Mutations in a helical minibinder against a transcriptional regulator

The starting design was a 64-residue minibinder that laid two helices across a largely helical face of its target, a transcriptional regulator. Every structure and binding outcome here came from prediction rather than measurement.

Target sequence: MAQKRNLDLDKIIDQATELISKKGLTATTLPALAKELDVRSQSLYHYVSGRKQLLSLVGARRIKILRHELMNDLIGMSGRDALLKFADVVRDFLLSDPALSSILYHLNEYPKDAAINQEILDLIKMGERLNFKKESVISFHALIGAVLGYVFLDKSKSFGDETEDESNRNYHEMILRLVEPVPDLQQIGRK

Starting binder sequence: SLSGMTVPEIKADLFGGVQLAVDVKLAGWKKNGGSPDSAEKDKKDIKKAFEGAQDWFLLMKMLQ

Folding the sequences together gives this model.
Amino acid sequence: MAQKRNLDLDKIIDQATELISKKGLTATTLPALAKELDVRSQSLYHYVSGRKQLLSLVGARRIKILRHELMNDLIGMSGRDALLKFADVVRDFLLSDPALSSILYHLNEYPKDAAINQEILDLIKMGERLNFKKESVISFHALIGAVLGYVFLDKSKSFGDETEDESNRNYHEMILRLVEPVPDLQQIGRK
Amino acid sequence: SLSGMTVPEIKADLFGGVQLAVDVKLAGWKKNGGSPDSAEKDKKDIKKAFEGAQDWFLLMKMLQ
């Protein structure tokens, strides 16, 4: 009953995304992907030049999806509320997307003109244009650093016994300190 | 640059954000009874978080 599916780039990217999620980034090779798709590895080279381009395309797809989710969720929002929502959406996406978070952890391993870099630039441009007005002295880049740092530390499990609820509360308190115009450094030091 | 910031300013802001994330995670760890004897492991994991943020900095640098 099952018909042979025509191979296309979208199917290759989708299967690669699932393989990273199941077996990790290192195990996701062109031969392993070909096996999952029931094709020869040579067939994949009609669509991608190699593993690094494939992984860049996977990352680009995931960033584009994230950017579209942000556009939808931020409609009509600005300032502090938009920054808070941005931080929540990005964190939740990265925590639920092992493929993207793994690729971002190793971002410097991809070519400079890779598709993922262009999508990341578009995401950053969108974030700066969401009119994050001057309610905070901390730039959008500081927000990005805090979000990525917190996610990577959560995924490392090195600080490992927080419940999900504790981690969520601590994250939101951190983001609030970033978006306030003048943080109270005395209160930060007391805790 | 999109913000009119220099590369050193972008880097400083990015790493300031990473450092805040580290401070928040460390405070939570200590609150939950984290051991001082694991301090060297925690330093290694903190370094990994900073290296992850460096990948975003390299992207910003490459696109300028």
């Amino acid at each position: 009953m099952a018909q042979k599916r025509n191979l296309d780039l979208d199917k290759i990217i989708d299967q690669a995304t699932e393989l990273i999620s199941k077996k990790g980034l290192t195990a996701t090779t062109l031969p392993a992907l070909a096996k999952e798709l029931d094709v020869r590895s040579q067939s994949l080279y009609h669509y991608v030049s190699g593993r690094k381009q494939l992984l860049s395309l996977v990352g680009a797809r995931r960033i584009k999806i994230l950017r579209h989710e942000l556009m939808n969720d931020l409609i009509g929002m600005s300032g502090r509320d938009a920054l808070l929502k941005f931080a929540d959406v990005v964190r939740d996406f990265l925590l639920s997307d092992p493929a993207l978070s793994s690729i971002l952890y190793h971002l410097n391993e991809y070519p400079k003109d890779a598709a993922i870099n262009q999508e990341i630039l578009d995401l950053i441009k969108m974030g700066e244009r969401l009119n994050f007005k001057k309610e905070s002295v901390i730039s959008f880049h500081a927000l990005i650093g805090a979000v990525l740092g917190y996610v990577f530390l959560d995924k490392s499990k090195s600080f490992g016994d927080e419940t999900e609820d504790e981690s969520n509360r601590n994250y939101h308190e951190m983001i609030l300190r970033l978006v306030e115009p003048v943080p109270d450094l005395q209160q930060i030091g007391r805790k | 640059s999109l913000s009119g910031m220099t590369v050193p300013e972008i880097k400083a802001d990015l790493f300031g954000g990473v450092q805040l994330a580290v401070d928040v995670k460390l405070a939570g760890w200590k609150k939950n009874g984290g051991s001082p004897d694991s301090a060297e492991k925690d330093k290694k994991d903190i370094k990994k978080a900073f290296e992850g943020a460096q990948d975003w900095f390299l992207l910003m640098k490459m696109l300028q």

The binder's first helix crossed target Gly145, Ala146 and Gly149 and extended to the loop carrying target Phe159. The second ran back from that loop and set binder Trp56 among target Ile120, Ile124, Ile144 and Leu148. Below, positions up to 64 belong to the binder and those above 100 to the target. Each candidate was made from the running best, initially the starting design.

The G17Q candidate was predicted to associate far less readily than the running best and was dropped. Gly17, in the first helix, had only grazed target Ala142, Gly145 and Ala146. The variant could not be placed reliably, but a likely explanation is that the helices approached too closely to admit a glutamine side chain.

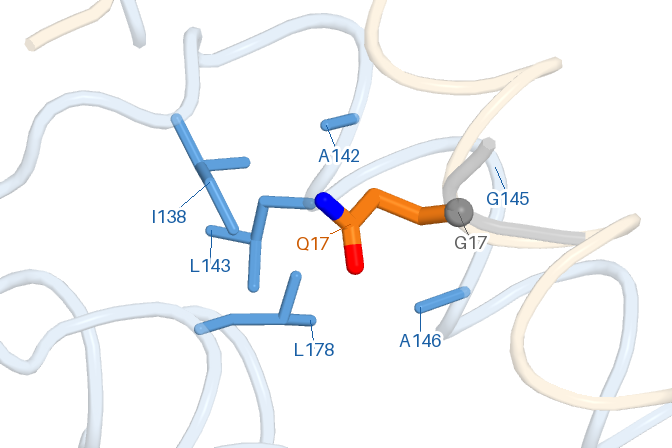
G17Q laid onto the earlier pose near target Ala142, Gly145 and Ala146, with the old residue gray, the new one orange and the target's residues blue. In every panel, a dashed line is a polar contact in that particular model; the discussion ignores those that don't recur across predictions.

K25W was a downgrade to predicted binding and was also dropped. Lys25, in the first helix, had formed salt bridges with target Asp154 and Glu162 while lying against Tyr150, Leu153 and Phe159. Tryptophan kept only Leu153 and Phe159, and the binder shifted, suggesting that aromatic bulk could not replace the charge pairing.

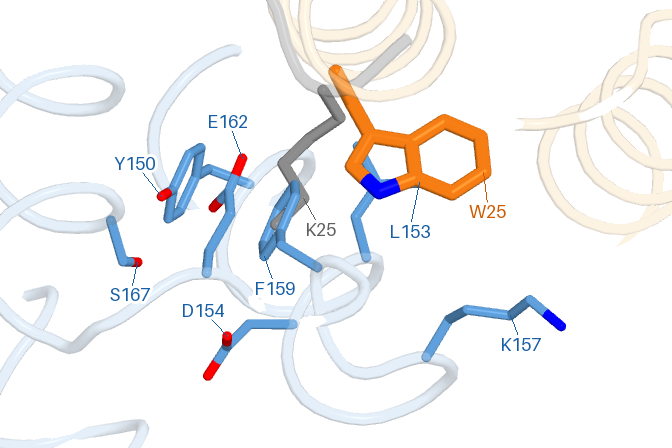
K25W with target Tyr150, Leu153, Asp154, Phe159 and Glu162.

Predicted affinity for L63A stayed about the same, and the mutation was not kept. Shortening this residue at the end of the second helix removed its contact with target Leu121 and shifted the pose, apparently at little cost.

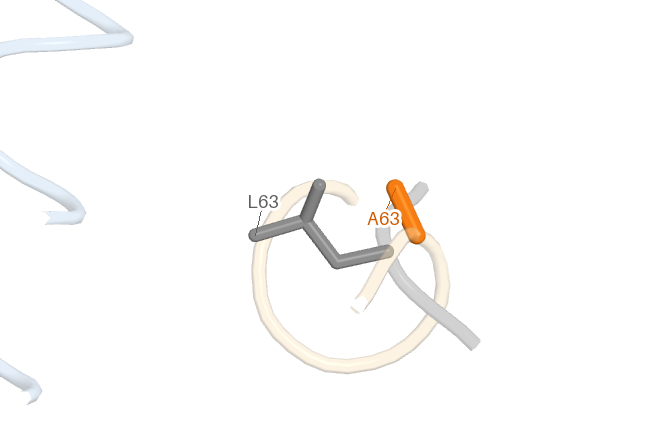
L63A with the old binder laid onto the new pose and no target residue close enough to draw.

With D55H, predicted binding improved greatly, and this candidate became the running best. Asp55, in the second helix, had rested against target Asn108 alone. Histidine kept that contact, reached Leu107 and hydrogen-bonded to Asn117, while binder Lys41 and Lys48 gained hydrogen bonds to the target backbone. A ring that can both pack and hydrogen-bond probably suited this partly nonpolar site better than a carboxylate.

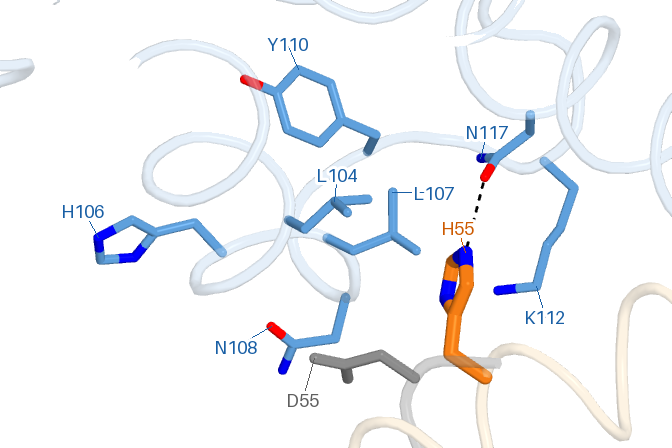
D55H with target Leu107, Asn108 and Asn117.

Against the running best, D42V/G52I won on predicted affinity, and both second-helix mutations were carried forward with D55H. Val42 gave up the aspartate's hydrogen bond to the backbone of target Phe159 but lay against both Ser158 and Phe159. Ile52 reached target Tyr105 and Phe152, where glycine had made no lasting contact. Covering aromatic surface with aliphatic side chains plausibly helped, although neither mutation was tested alone.

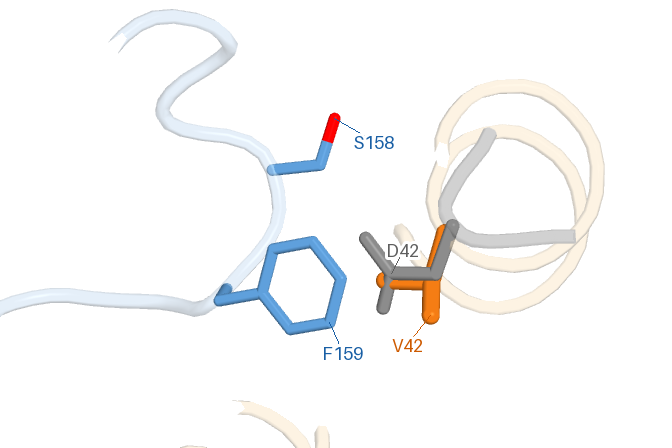
D42V with target Ser158 and Phe159.

Carrying K48R/M60H in its second helix, the binder was expected to bind less readily, and the pair was discarded. Arg48 stayed against target Tyr105 but exchanged a hydrogen bond to that residue's backbone for one to Asn108. His60 kept methionine's contacts with Ile124 and His141 and added a hydrogen bond to Glu128, while binder Leu59 lost target Leu121. A polar ring beside Ile124 may have been costly, but the two effects could not be separated.

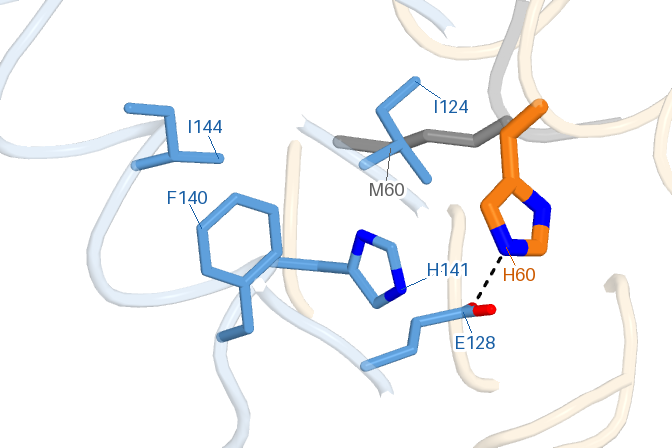
M60H with target Ile124, Glu128 and His141.

The D45A/W56F candidate was predicted to associate about as readily as the running best, which stayed in place. In the second helix, Ala45 lost the aspartate's hydrogen bonds to target Ser156 and Ser158 and touched Phe159 instead. Phe56 kept Ile120 and Leu148 and gained Leu107, but no longer reached Leu123, Ile124 or Ile144. The lost contacts appeared dispensable in this combination.

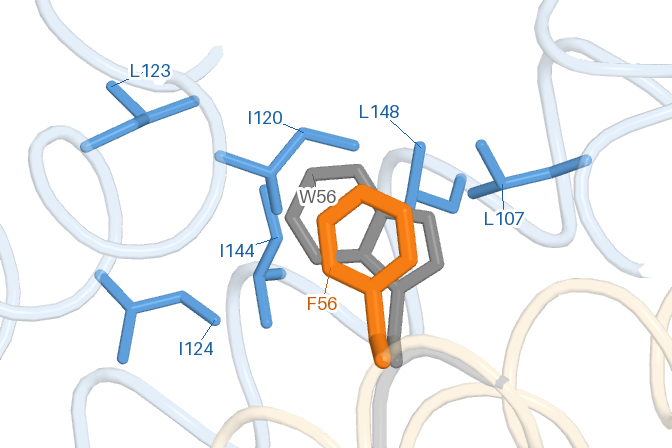
W56F, from the paired mutation, with target Leu107, Ile120, Ile124 and Leu148.

A12Y/A21T, in the first helix, was a step down in modelled binding and was set aside. Tyr12 found no stable partner, where alanine had brushed target Ile188. Thr21 remained against Gly149 and Tyr150 and hydrogen-bonded to the backbone of Ala146, but binder Val22, Val24 and Lys25 each lost a contact. The branched threonine may have eased this stretch away from the target, though its effect was not isolated.

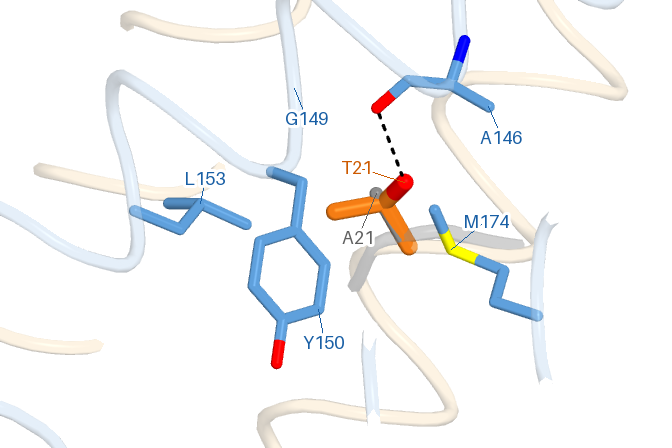
A21T with target Ala146, Gly149 and Tyr150.

Predicted affinity for D13W was essentially unchanged, so aspartate was retained. This first-helix residue had hydrogen-bonded to target Ser139 and touched His141, Ala142 and Arg190. Tryptophan lay against Ser139, Ala142 and Leu185, perhaps trading polar interactions for packing of similar value.

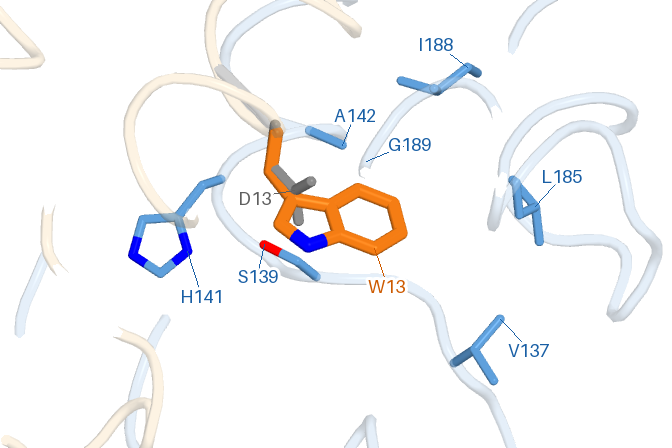
D13W with target Ser139, His141, Ala142 and Leu185.

With P36E, computed binding was about the same, and the running best stood. Neither proline nor glutamate made lasting contact with the target from this site early in the second helix.

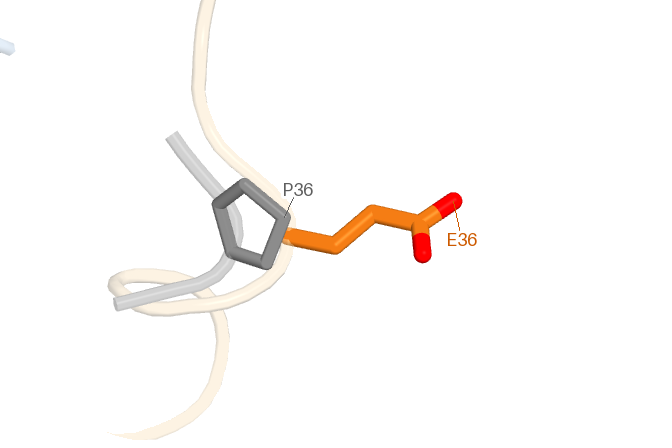
P36E, with no target residue near enough to show.

S38T roughly tied with the running best on predicted affinity and was not adopted. Both side chains only skimmed target Ser158 from the second helix, so the added methyl group probably had little to act on.

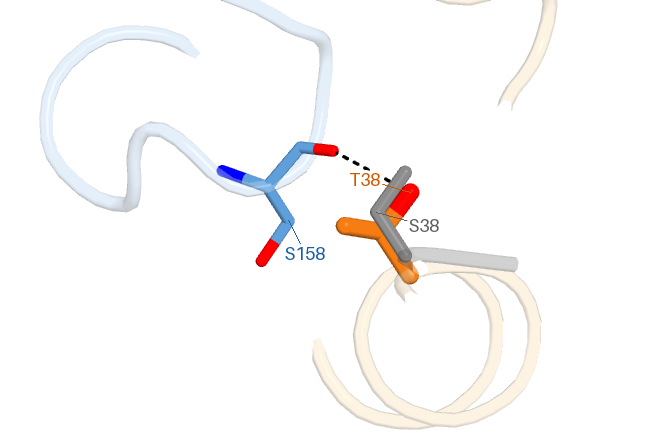
S38T beside target Ser158.

Bearing D45Y, the binder was expected to bind much as before, and Asp45 stayed. Tyrosine replaced the hydrogen bonds to target Ser156 and Ser158 with packing against both serines and Tyr105, again suggesting that those bonds were not essential.

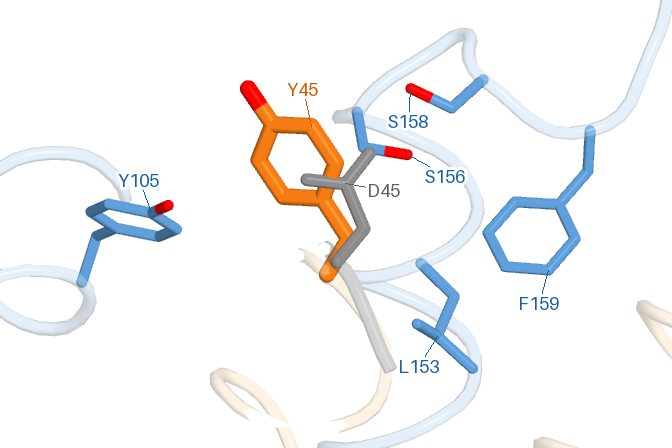
D45Y with target Tyr105, Ser156 and Ser158.

The candidate with W56F alone was predicted to associate about as readily as the running best and was not taken forward. Phenylalanine again touched target Leu107, Ile120 and Leu148. The smaller aromatic ring seemed sufficient for this hydrophobic patch.

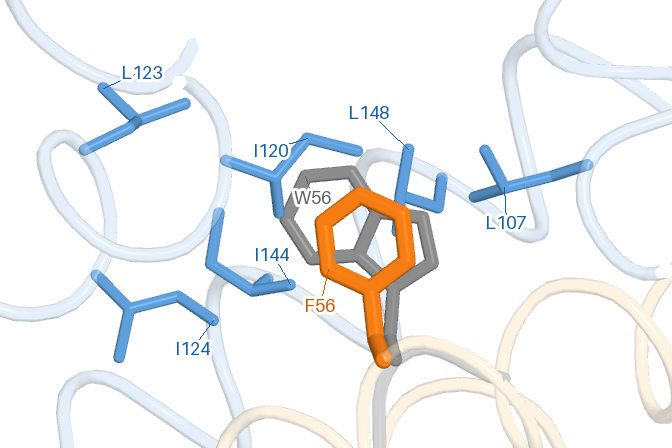
W56F alone with target Leu107, Ile120, Ile144 and Leu148.

L20M was a neutral mutation for predicted binding, and leucine was kept. Methionine preserved this first-helix position's contacts with target Met174 and Leu178 and also reached Arg177, with no evident benefit.

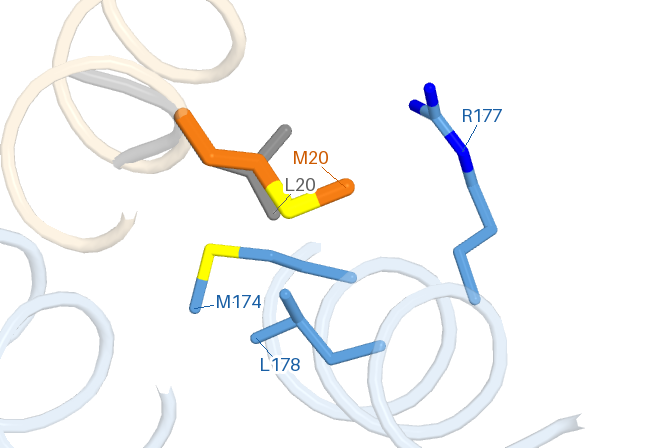
L20M with target Met174, Arg177 and Leu178.

Predicted affinity for D45A alone held about level, leaving the running best unchanged. Alanine again gave up the serine hydrogen bonds and touched target Phe159, while binder Leu26 and Ile46 lost contact with that ring. Together with W56F alone, this suggested that the earlier pair had not hidden a gain offset by a loss.

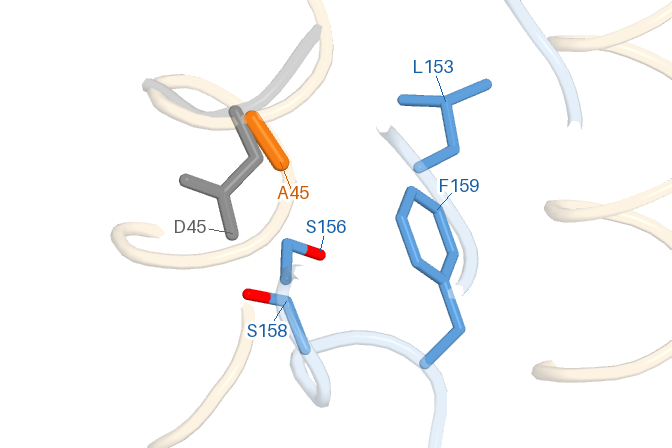
D45A with target Ser156, Ser158 and Phe159.

With S3V, modelled binding was largely unaffected, and serine stayed. Ser3, in the binder's N-terminal loop, had only brushed target His141, and valine found no steady partner.

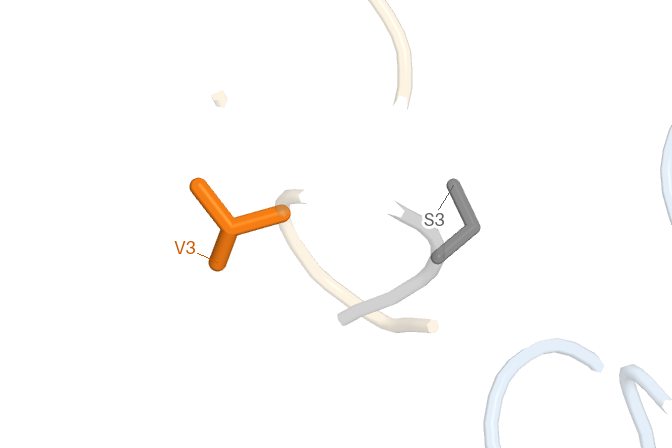
S3V with the old binder laid onto the new pose and no target residue within drawing range.

L2K/L14F came out about even with the running best on predicted affinity and was not kept. Lys2 lost the leucine's contacts from the N-terminal loop to target Glu128 and Arg129. In the first helix, Phe14 settled against His141, Ile144 and Gly145, which leucine had touched only lightly. The mutations may each have been neutral or may have cancelled out.

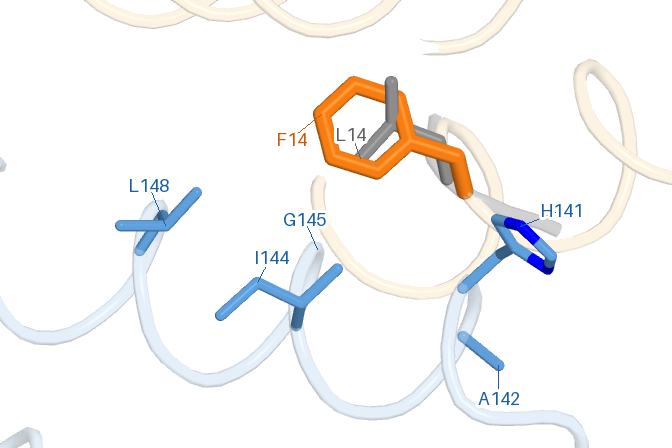
L14F with target His141, Ile144 and Gly145.

Carrying L14M/A21V, the binder was expected to bind far less readily, and the pair was rejected. Met14 rested on target His141. Val21 kept alanine's contacts with Ala146, Gly149 and Tyr150 and added Met174, but binder Val22 lost target Leu153, and binder Val24 lost Tyr150 and Met174. The resemblance to the threonine candidate pointed to crowding at position 21, although a contribution from Met14 could not be excluded.

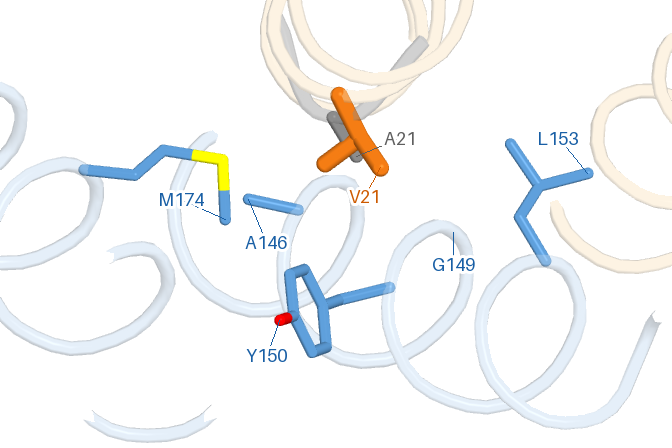
A21V with target Ala146, Gly149, Tyr150 and Met174.

The best design overall was D42V/G52I/D55H. Its predicted binding was far better than that of the starting design, and its interface was modelled with confidence.

Final binder sequence: SLSGMTVPEIKADLFGGVQLAVDVKLAGWKKNGGSPDSAEKVKKDIKKAFEIAQHWFLLMKMLQ

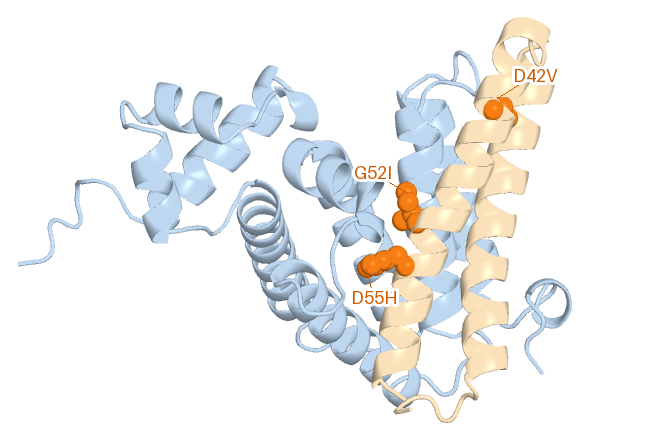
The final complex, with the target pale blue, the binder pale orange and the D42V/G52I/D55H side chains as orange spheres.

Overall, the predictions favored a first helix with very small residues, Gly17 and probably Ala21, facing the target stretch from Ala142 to Tyr150, and a positively charged Lys25 beside target Asp154 and Glu162. On the second helix they favored His55, which combined packing with a hydrogen bond to target Asn117, and the aliphatic pair Val42 and Ile52 against target Phe159, Tyr105 and Phe152. Either tryptophan or phenylalanine served at position 56, while positions 3, 13, 20, 36, 38, 45 and 63 tolerated the substitutions tried. The predictions argued against added bulk at position 17, against trading the charge at 25 for an aromatic ring and, on evidence from paired mutations only, against branched residues at 21 and the combination of Arg48 with His60.